Antibody substitutions against a Geodermatophilus STAS domain-containing protein

Target sequence: MLHTHDRALVATLDRSAGTIRVSGHLTSLGADLVRGTADQLRSDGHLRVTLDVRGVRAADDEGWAVLRELHRDFRRDGGELLIRG

Starting antibody, numbered sequentially along each chain: VH: QVQLVQSGAEVKKPGSSVKVSCKASGGTSVAEIIGWVRQAPGQGLEWVGSVIINLEIANYARKFQGRVTITADKSSNIAYMELTSLRFEDTAVYYCARVANYDSDSGDPDSDYGLDVWGQGTTVTVSS VL: QSALTQPPSASGSPGQSVTISCTGTYNDVSNYGGVSWYQQHAGKVPKLMIFEDSKRPSGVPDRFSGSKSGNTASLTVSGLQAEDEADYYCSSHNIYDDTYVFGGGTKLTVL

Predicted complex (target, then binder):
Amino acid sequence: MLHTHDRALVATLDRSAGTIRVSGHLTSLGADLVRGTADQLRSDGHLRVTLDVRGVRAADDEGWAVLRELHRDFRRDGGELLIRG
Amino acid sequence: QVQLVQSGAEVKKPGSSVKVSCKASGGTSVAEIIGWVRQAPGQGLEWVGSVIINLEIANYARKFQGRVTITADKSSNIAYMELTSLRFEDTAVYYCARVANYDSDSGDPDSDYGLDVWGQGTTVTVSS
Amino acid sequence: QSALTQPPSASGSPGQSVTISCTGTYNDVSNYGGVSWYQQHAGKVPKLMIFEDSKRPSGVPDRFSGSKSGNTASLTVSGLQAEDEADYYCSSHNIYDDTYVFGGGTKLTVL
């Protein structure tokens, strides 16, 4: 059994720049927050959204998988999710 | 301290392919980016592409699209660069390098960093 | 994208200052995330000397300095020493497609 400490992902949004900066623990729950935020920026007209993950201290496989899926979704829809590590 | 150790030299025939590995150790970044830069004999540095290891998301320079595949194995922290349909002009030293995230200010996310840690290089010789 | 243009060579005597130029488009030099500079001794791997136009990584002597004006970035090596003899490359990060471009390189000779 893996023994982990769940912590909330904190996201800071810059609507004018289309940038999401995240810190903390990237779980599937936290990654769903990122997805919702990125989708909102796309709806607001940002074809390119920047996701800054430099503040992520830990992540699980499901969290990463959500971000990979979101990256594919942006490209499929004619935009881009620029992920900065 | 991050260290990048690359696979050994390769001698290949035209038309074949090569896969170079780059093992990153000592790093603390969860979203580590490894870039690939090549240098032909007597020539300058040329960007090939990059991968974010934990996301396995790669980007490529336009010149190399269609011939290069950059991948990663996040469990072993190894990045790979595979170049296909090799030509004589692909003879070069291929470096991996870490994209630096120098956050010396109060966490400014718009800092643009260079390539601060380099592997030792892998010589690929394309010869008939 | 335009290549970054550097002089192919530069030289100076010990103790003098040498400045190496790196000229590109507005995007390459001014609009992106800044210019980096790399030093490469013969047969060795490149070493990052300057990032974000003028910042030095830990361990790089302050006699290496970077600046820019217009679409030209500059690396200045003051108090020139024999070990500064190397090739020097500028680089820019295209933040819109996440690619890097390098200048053609400058061979610095210490006379």

All structures and changes in binding described here are computed predictions rather than measurements.

1. What does heavy A31I + light N31R do to the starting antibody, the first reference? Heavy Ala31 in CDR-H1 grazes target Val53, Trp64 and Gly85; light Asn31 has no steady contact. Result: The mutant is predicted to bind better and becomes the reference. Ile31 packs against Val53 and Trp64, probably filling hydrophobic space that alanine leaves open. Light Arg31 makes no steady contact here.

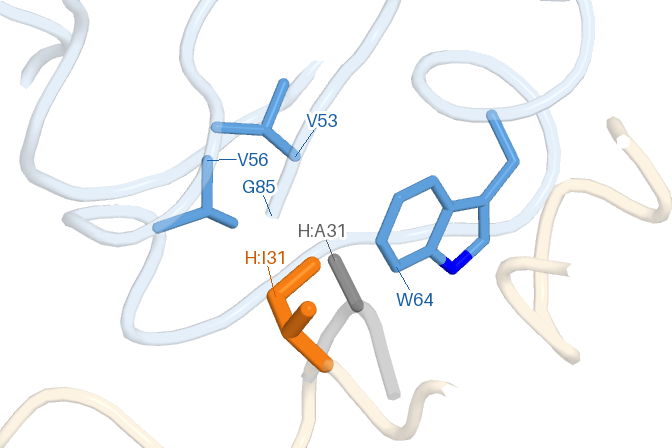
Heavy A31I near Val53, Trp64 and Gly85, with the old side chain gray, the new one orange and target residues blue. Throughout, dashed lines are the polar contacts of just the one model drawn; the description keeps to bonds found in a majority of the models.

2. How does heavy I33R + light Y96S compare? Heavy Ile33 rests on target Gly85, while light Tyr96 in CDR-L3 brushes target Arg48, Thr50 and Leu82. Result: Predicted binding is about the same, and the reference stays. Arg33 still meets Gly85, and Ser96 forms a backbone hydrogen bond with Arg48. Gains and losses elsewhere may cancel out.

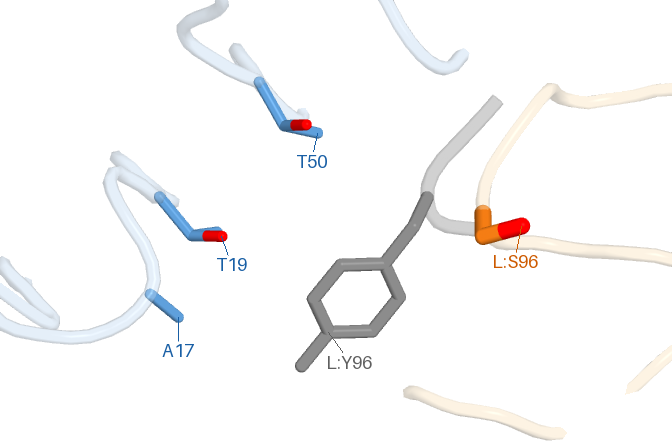
Light Y96S near target Ala17, Thr19 and Thr50.

3. What happens with heavy I31A + light Y96S? Heavy Ile31 packs against target Val53 and Trp64; light Tyr96 touches the target only lightly. Result: This mutant is predicted to bind worse. Both new residues merely graze the target. The likely cost is the hydrophobic packing that isoleucine supplies.

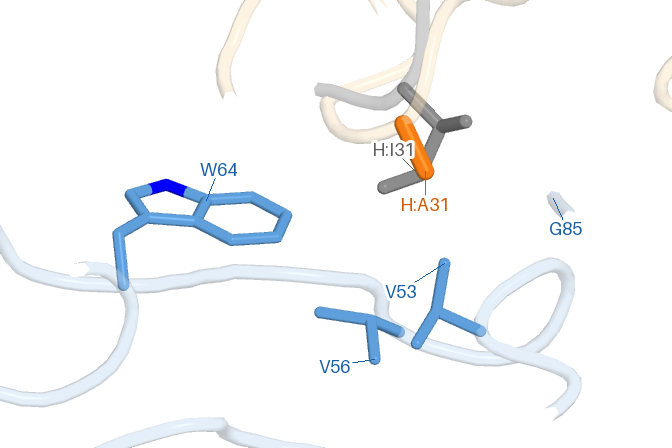
Heavy I31A near target Val53, Trp64 and Gly85.

4. What is the effect of heavy I52L + heavy D105E? Ile52 in CDR-H2 lies against target Ile83 and Arg84, and Asp105 in CDR-H3 forms a salt bridge with target Arg57. Result: The prediction is worse binding. Leu52 only skims Val53 and Ile83, and Glu105 has no steady contact. Both substitutions preserve chemical character, so branching and length probably matter.

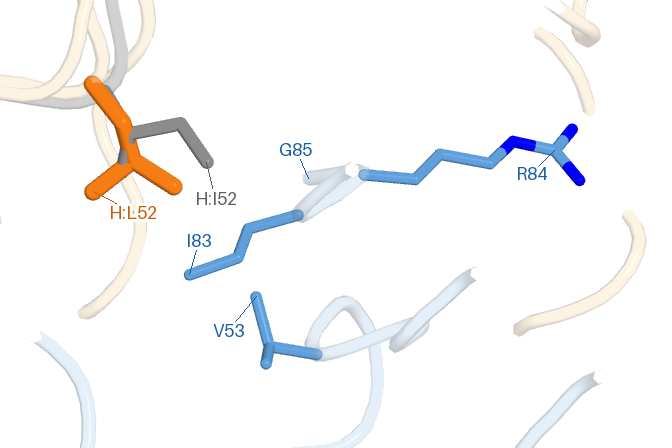
Heavy I52L near target Val53, Ile83 and Arg84.

5. How does heavy I57T + light D98P fare? Heavy Ile57 lies on the target's helical Arg68 and His71, and light Asp98 on its strand residues Leu82 and Arg84. Result: The pair is predicted to bind worse. Thr57 keeps only His71 and Pro98 only Arg84, so thinner packing at either site could be responsible.

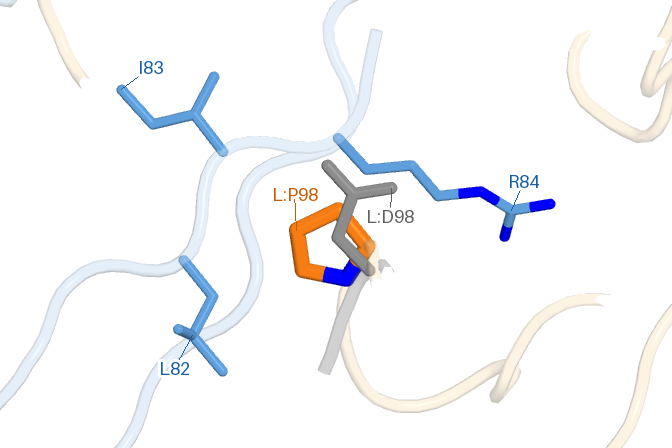
Light D98P near target Leu82, Ile83 and Arg84.

6. What follows from heavy I31A + light D98N? Heavy Ile31 contacts target Val53 and Trp64, and light Asp98 contacts target Leu82 and Arg84. Result: Binding is predicted to be worse. Asn98 hydrogen-bonds to the backbone of target Ile83, but heavy Asn59 loses its own bond there, and Ala31 makes only glancing contact. The recurring loss of Ile31 is the likelier cause.

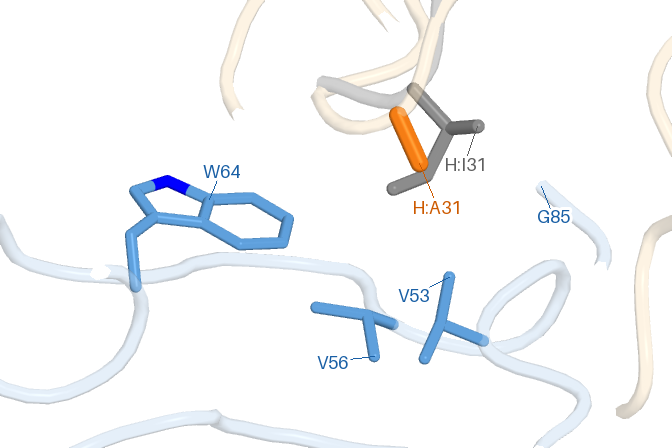
Heavy I31A near target Val53, Val56 and Trp64.

7. What does heavy N54F + heavy L55E + heavy I57L do in CDR-H2? Asn54 rests on target Trp64 and has a backbone hydrogen bond with target Arg68. Leu55 sits among target Trp64, Leu67 and Ile83, and Ile57 against Arg68 and His71. Result: The mutant is predicted to bind far worse. It cannot be placed reliably, so its contacts are unknown. Putting charged glutamate into a hydrophobic patch is a plausible cause, though the other substitutions may contribute.

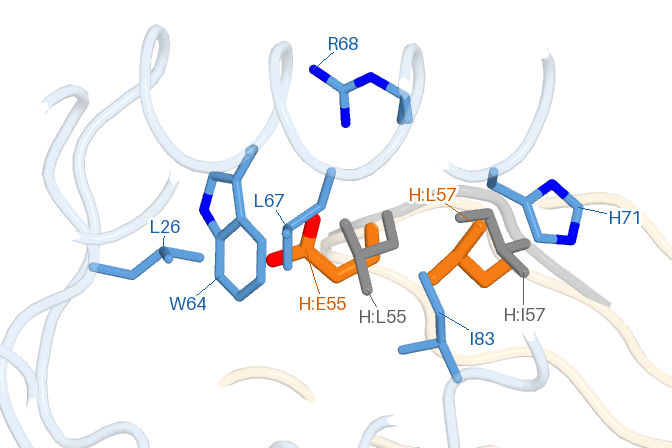
Heavy L55E + heavy I57L, overlaid on the reference pose, near target Trp64, Leu67, Arg68, His71 and Ile83.

8. How does CDR-H3 respond to heavy P109R + heavy S111I? Pro109 packs against target Arg21, and both old residues make backbone hydrogen bonds with target Arg54. Result: Predicted binding is essentially unchanged, so the reference stands. The same contacts persist, perhaps because backbone bonds depend little on side-chain identity.

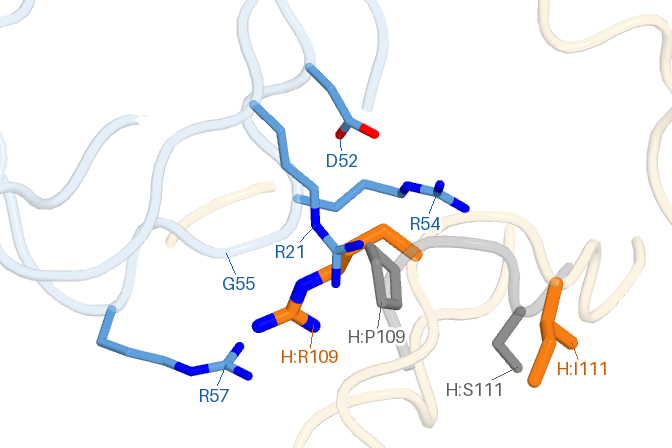
Heavy P109R + heavy S111I near target Arg21, Asp52 and Arg54.

9. What comes of heavy I33L + heavy Y102R? Ile33 meets target Gly85, and Tyr102 in CDR-H3 brushes target Arg54. Result: The mutant is predicted to bind about as well and does not replace the reference. Leu33 keeps the Gly85 contact and Arg102 stays peripheral. Added contacts elsewhere bring no clear benefit.

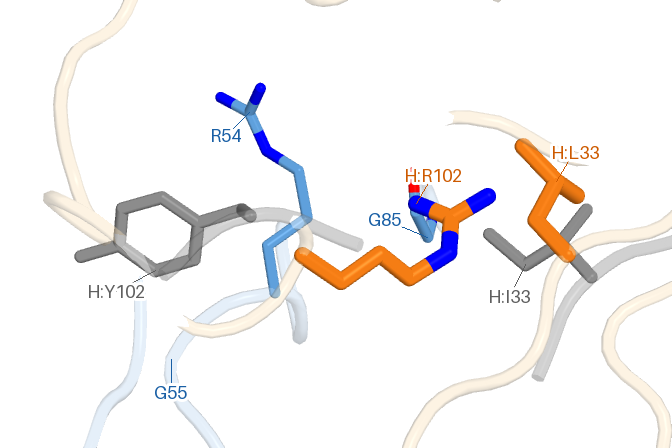
Heavy I33L + heavy Y102R near target Arg54, Gly55 and Gly85.

10. What does light D97Y + light D98F change? Asp97 grazes target Arg48 and Leu82, while Asp98 lies against Leu82 and Arg84. Result: Worse binding is predicted. Phe98 keeps that packing, but Tyr97 has no steady contact, and heavy Asn59 loses its bond to the backbone of target Ile83. Replacing polar groups with aromatic rings may suit this arginine-flanked strand poorly.

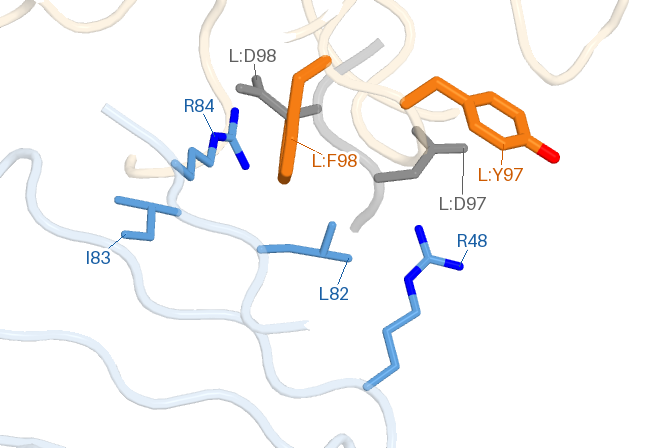
Light D97Y + light D98F near target Arg48, Leu82 and Arg84.

11. How does heavy I31A + heavy Y102R + light Y96S perform? Ile31 packs against target Val53 and Trp64, whereas both tyrosines make only slight contact. Result: The combination is predicted to bind worse. Ser96 makes its backbone bond with target Arg48, but Ala31 and Arg102 only skim the surface. Every mutant that restores Ala31 falls behind, which points to the missing isoleucine.

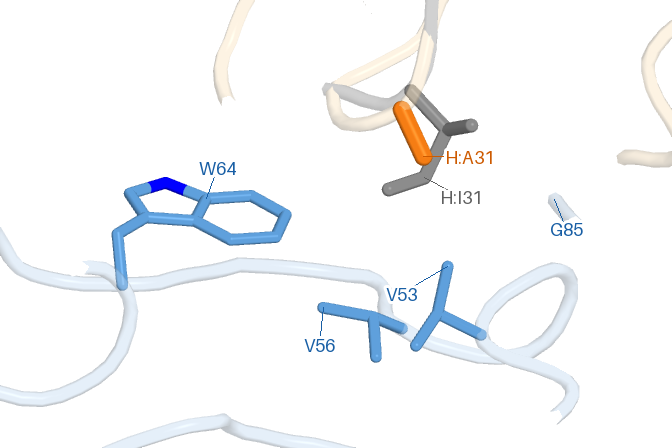
Heavy I31A near target Val53, Val56 and Trp64.

12. What is the outcome of heavy I33V + light Y96S? Heavy Ile33 rests on target Gly85, and light Tyr96 brushes target Arg48, Thr50 and Leu82. Result: This pair is predicted to bind better and becomes the reference. Val33 keeps the Gly85 contact, heavy Ile31 gains it, and Ser96 forms the backbone bond with Arg48. Mutant 2 differs only in having Arg33, so compact valine appears the better partner for Ser96, although the contacts do not clearly explain why.

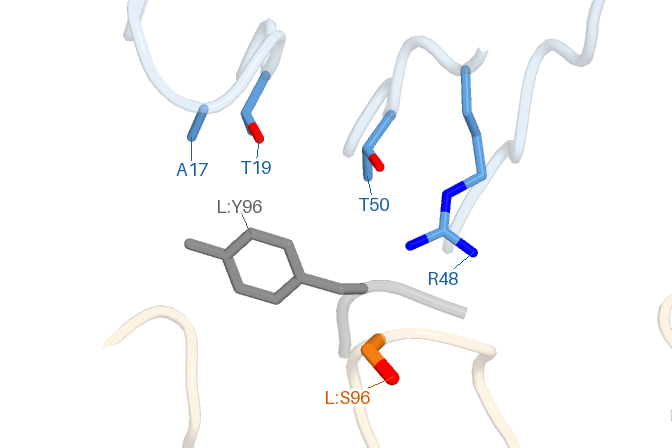
Light Y96S near target Thr19, Arg48 and Thr50.

13. What happens with heavy N54R + light H93Y + light D98N? Heavy Asn54 contacts target Trp64 and Arg68. In CDR-L3, His93 has no steady contact, and Asp98 now only grazes target Arg84 and Gly85. Result: The mutant is predicted to bind far better and is the new reference. Heavy Arg54 stays on Trp64 and takes over the salt bridge to target Asp61 from heavy Lys74. Tyr93 packs against Arg84, which also gains a salt bridge with heavy Asp112. Asn98 lies on Leu82 and Arg84 and hydrogen-bonds to the Ile83 backbone. Charge pairing and closer packing probably both help, but no single substitution can be credited.

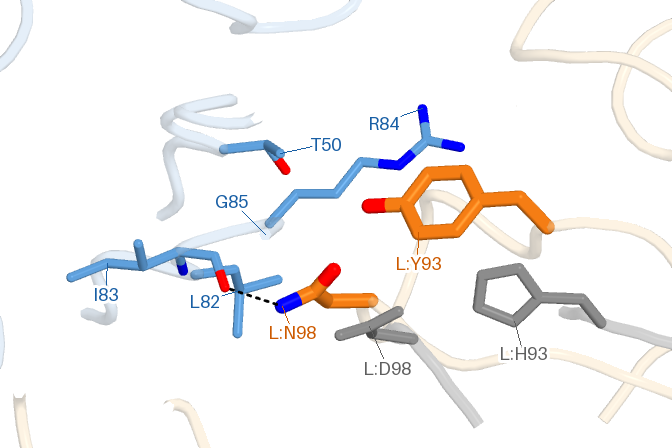
Light H93Y + light D98N near target Leu82, Ile83 and Arg84.

14. How does heavy D112M + light Y93A compare? Both old residues engage target Arg84, Asp112 through a salt bridge and Tyr93 through packing. Result: Predicted binding is worse. Met112 only brushes target Arg54, Ala93 has no steady contact, and heavy Asp110 loses its salt bridge with target Arg21. Backbone bonds gained elsewhere apparently cannot compensate.

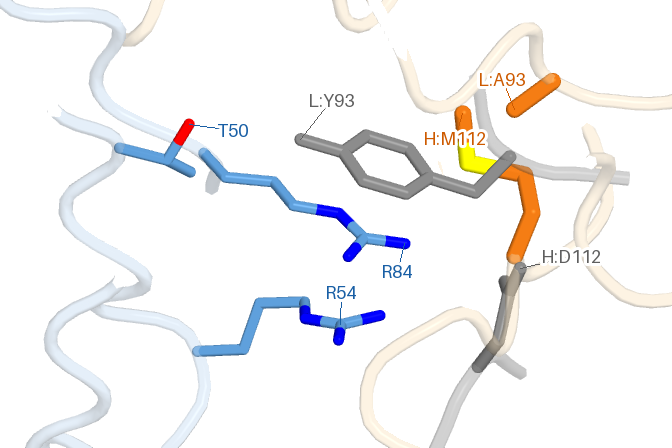
Heavy D112M + light Y93A near target Thr50, Arg54 and Arg84.

15. What does heavy V30Y + heavy L55V + heavy D108Q do? Val30 lies against target Arg57, Ala58 and Trp64, and Leu55 against Trp64, Leu67 and Ile83; Asp108 has no steady contact. Result: The mutant is predicted to bind worse. Tyr30 keeps the same partners and Gln108 remains unengaged, while Val55 trades Ile83 for Arg68. Valine may be too short to span the hydrophobic patch.

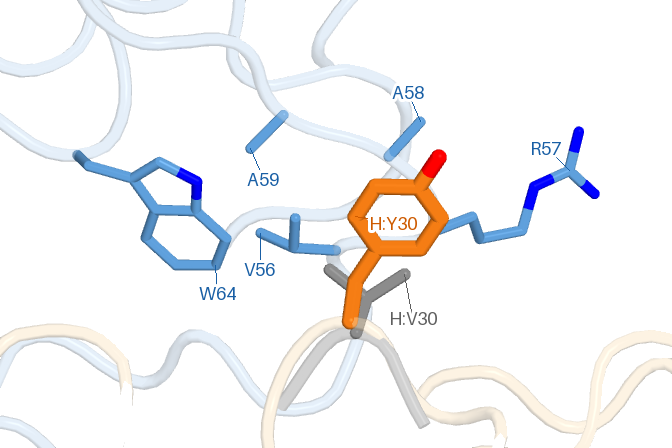
Heavy V30Y near target Arg57, Ala58 and Trp64.

The best design overall is mutant 13, predicted to bind far better than the start. It carries heavy A31I + I33V + N54R and light N31R + H93Y + Y96S + D98N: VH: QVQLVQSGAEVKKPGSSVKVSCKASGGTSVIEVIGWVRQAPGQGLEWVGSVIIRLEIANYARKFQGRVTITADKSSNIAYMELTSLRFEDTAVYYCARVANYDSDSGDPDSDYGLDVWGQGTTVTVSS VL: QSALTQPPSASGSPGQSVTISCTGTYNDVSRYGGVSWYQQHAGKVPKLMIFEDSKRPSGVPDRFSGSKSGNTASLTVSGLQAEDEADYYCSSYNISDNTYVFGGGTKLTVL

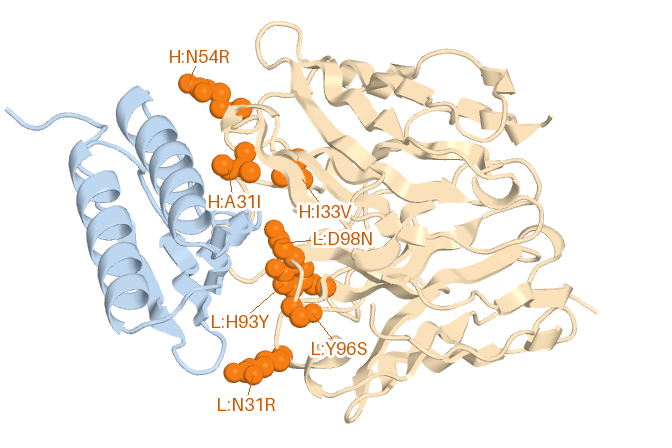
The final complex, with the target pale blue, the antibody pale orange and side chains that differ from the start as orange spheres.

The predictions favor aliphatic heavy-chain side chains across the target's Val53, Trp64, Leu67, His71 and Ile83: Val30, Ile31, Ile52, Leu55 and Ile57, with compact Val33 against target Gly85. Around these they favor complementary charges, pairing heavy Arg54 with target Asp61, light Arg31 with target Asp14, and heavy Asp110 and Asp112 with target Arg21 and Arg84. Along the target's strands, the preferred light-chain residues are aromatic Tyr93 on Arg84, small Ser96 at Arg48 and polar Asn98 at the Ile83 backbone.

Because substitutions come in groups, individual preferences remain inferences. The predictions argue against shrinking heavy Ile31 or Ile57, shortening or charging heavy Leu55, placing aromatic rings at both light 97 and 98, and stripping target Arg84 of its acidic and aromatic partners.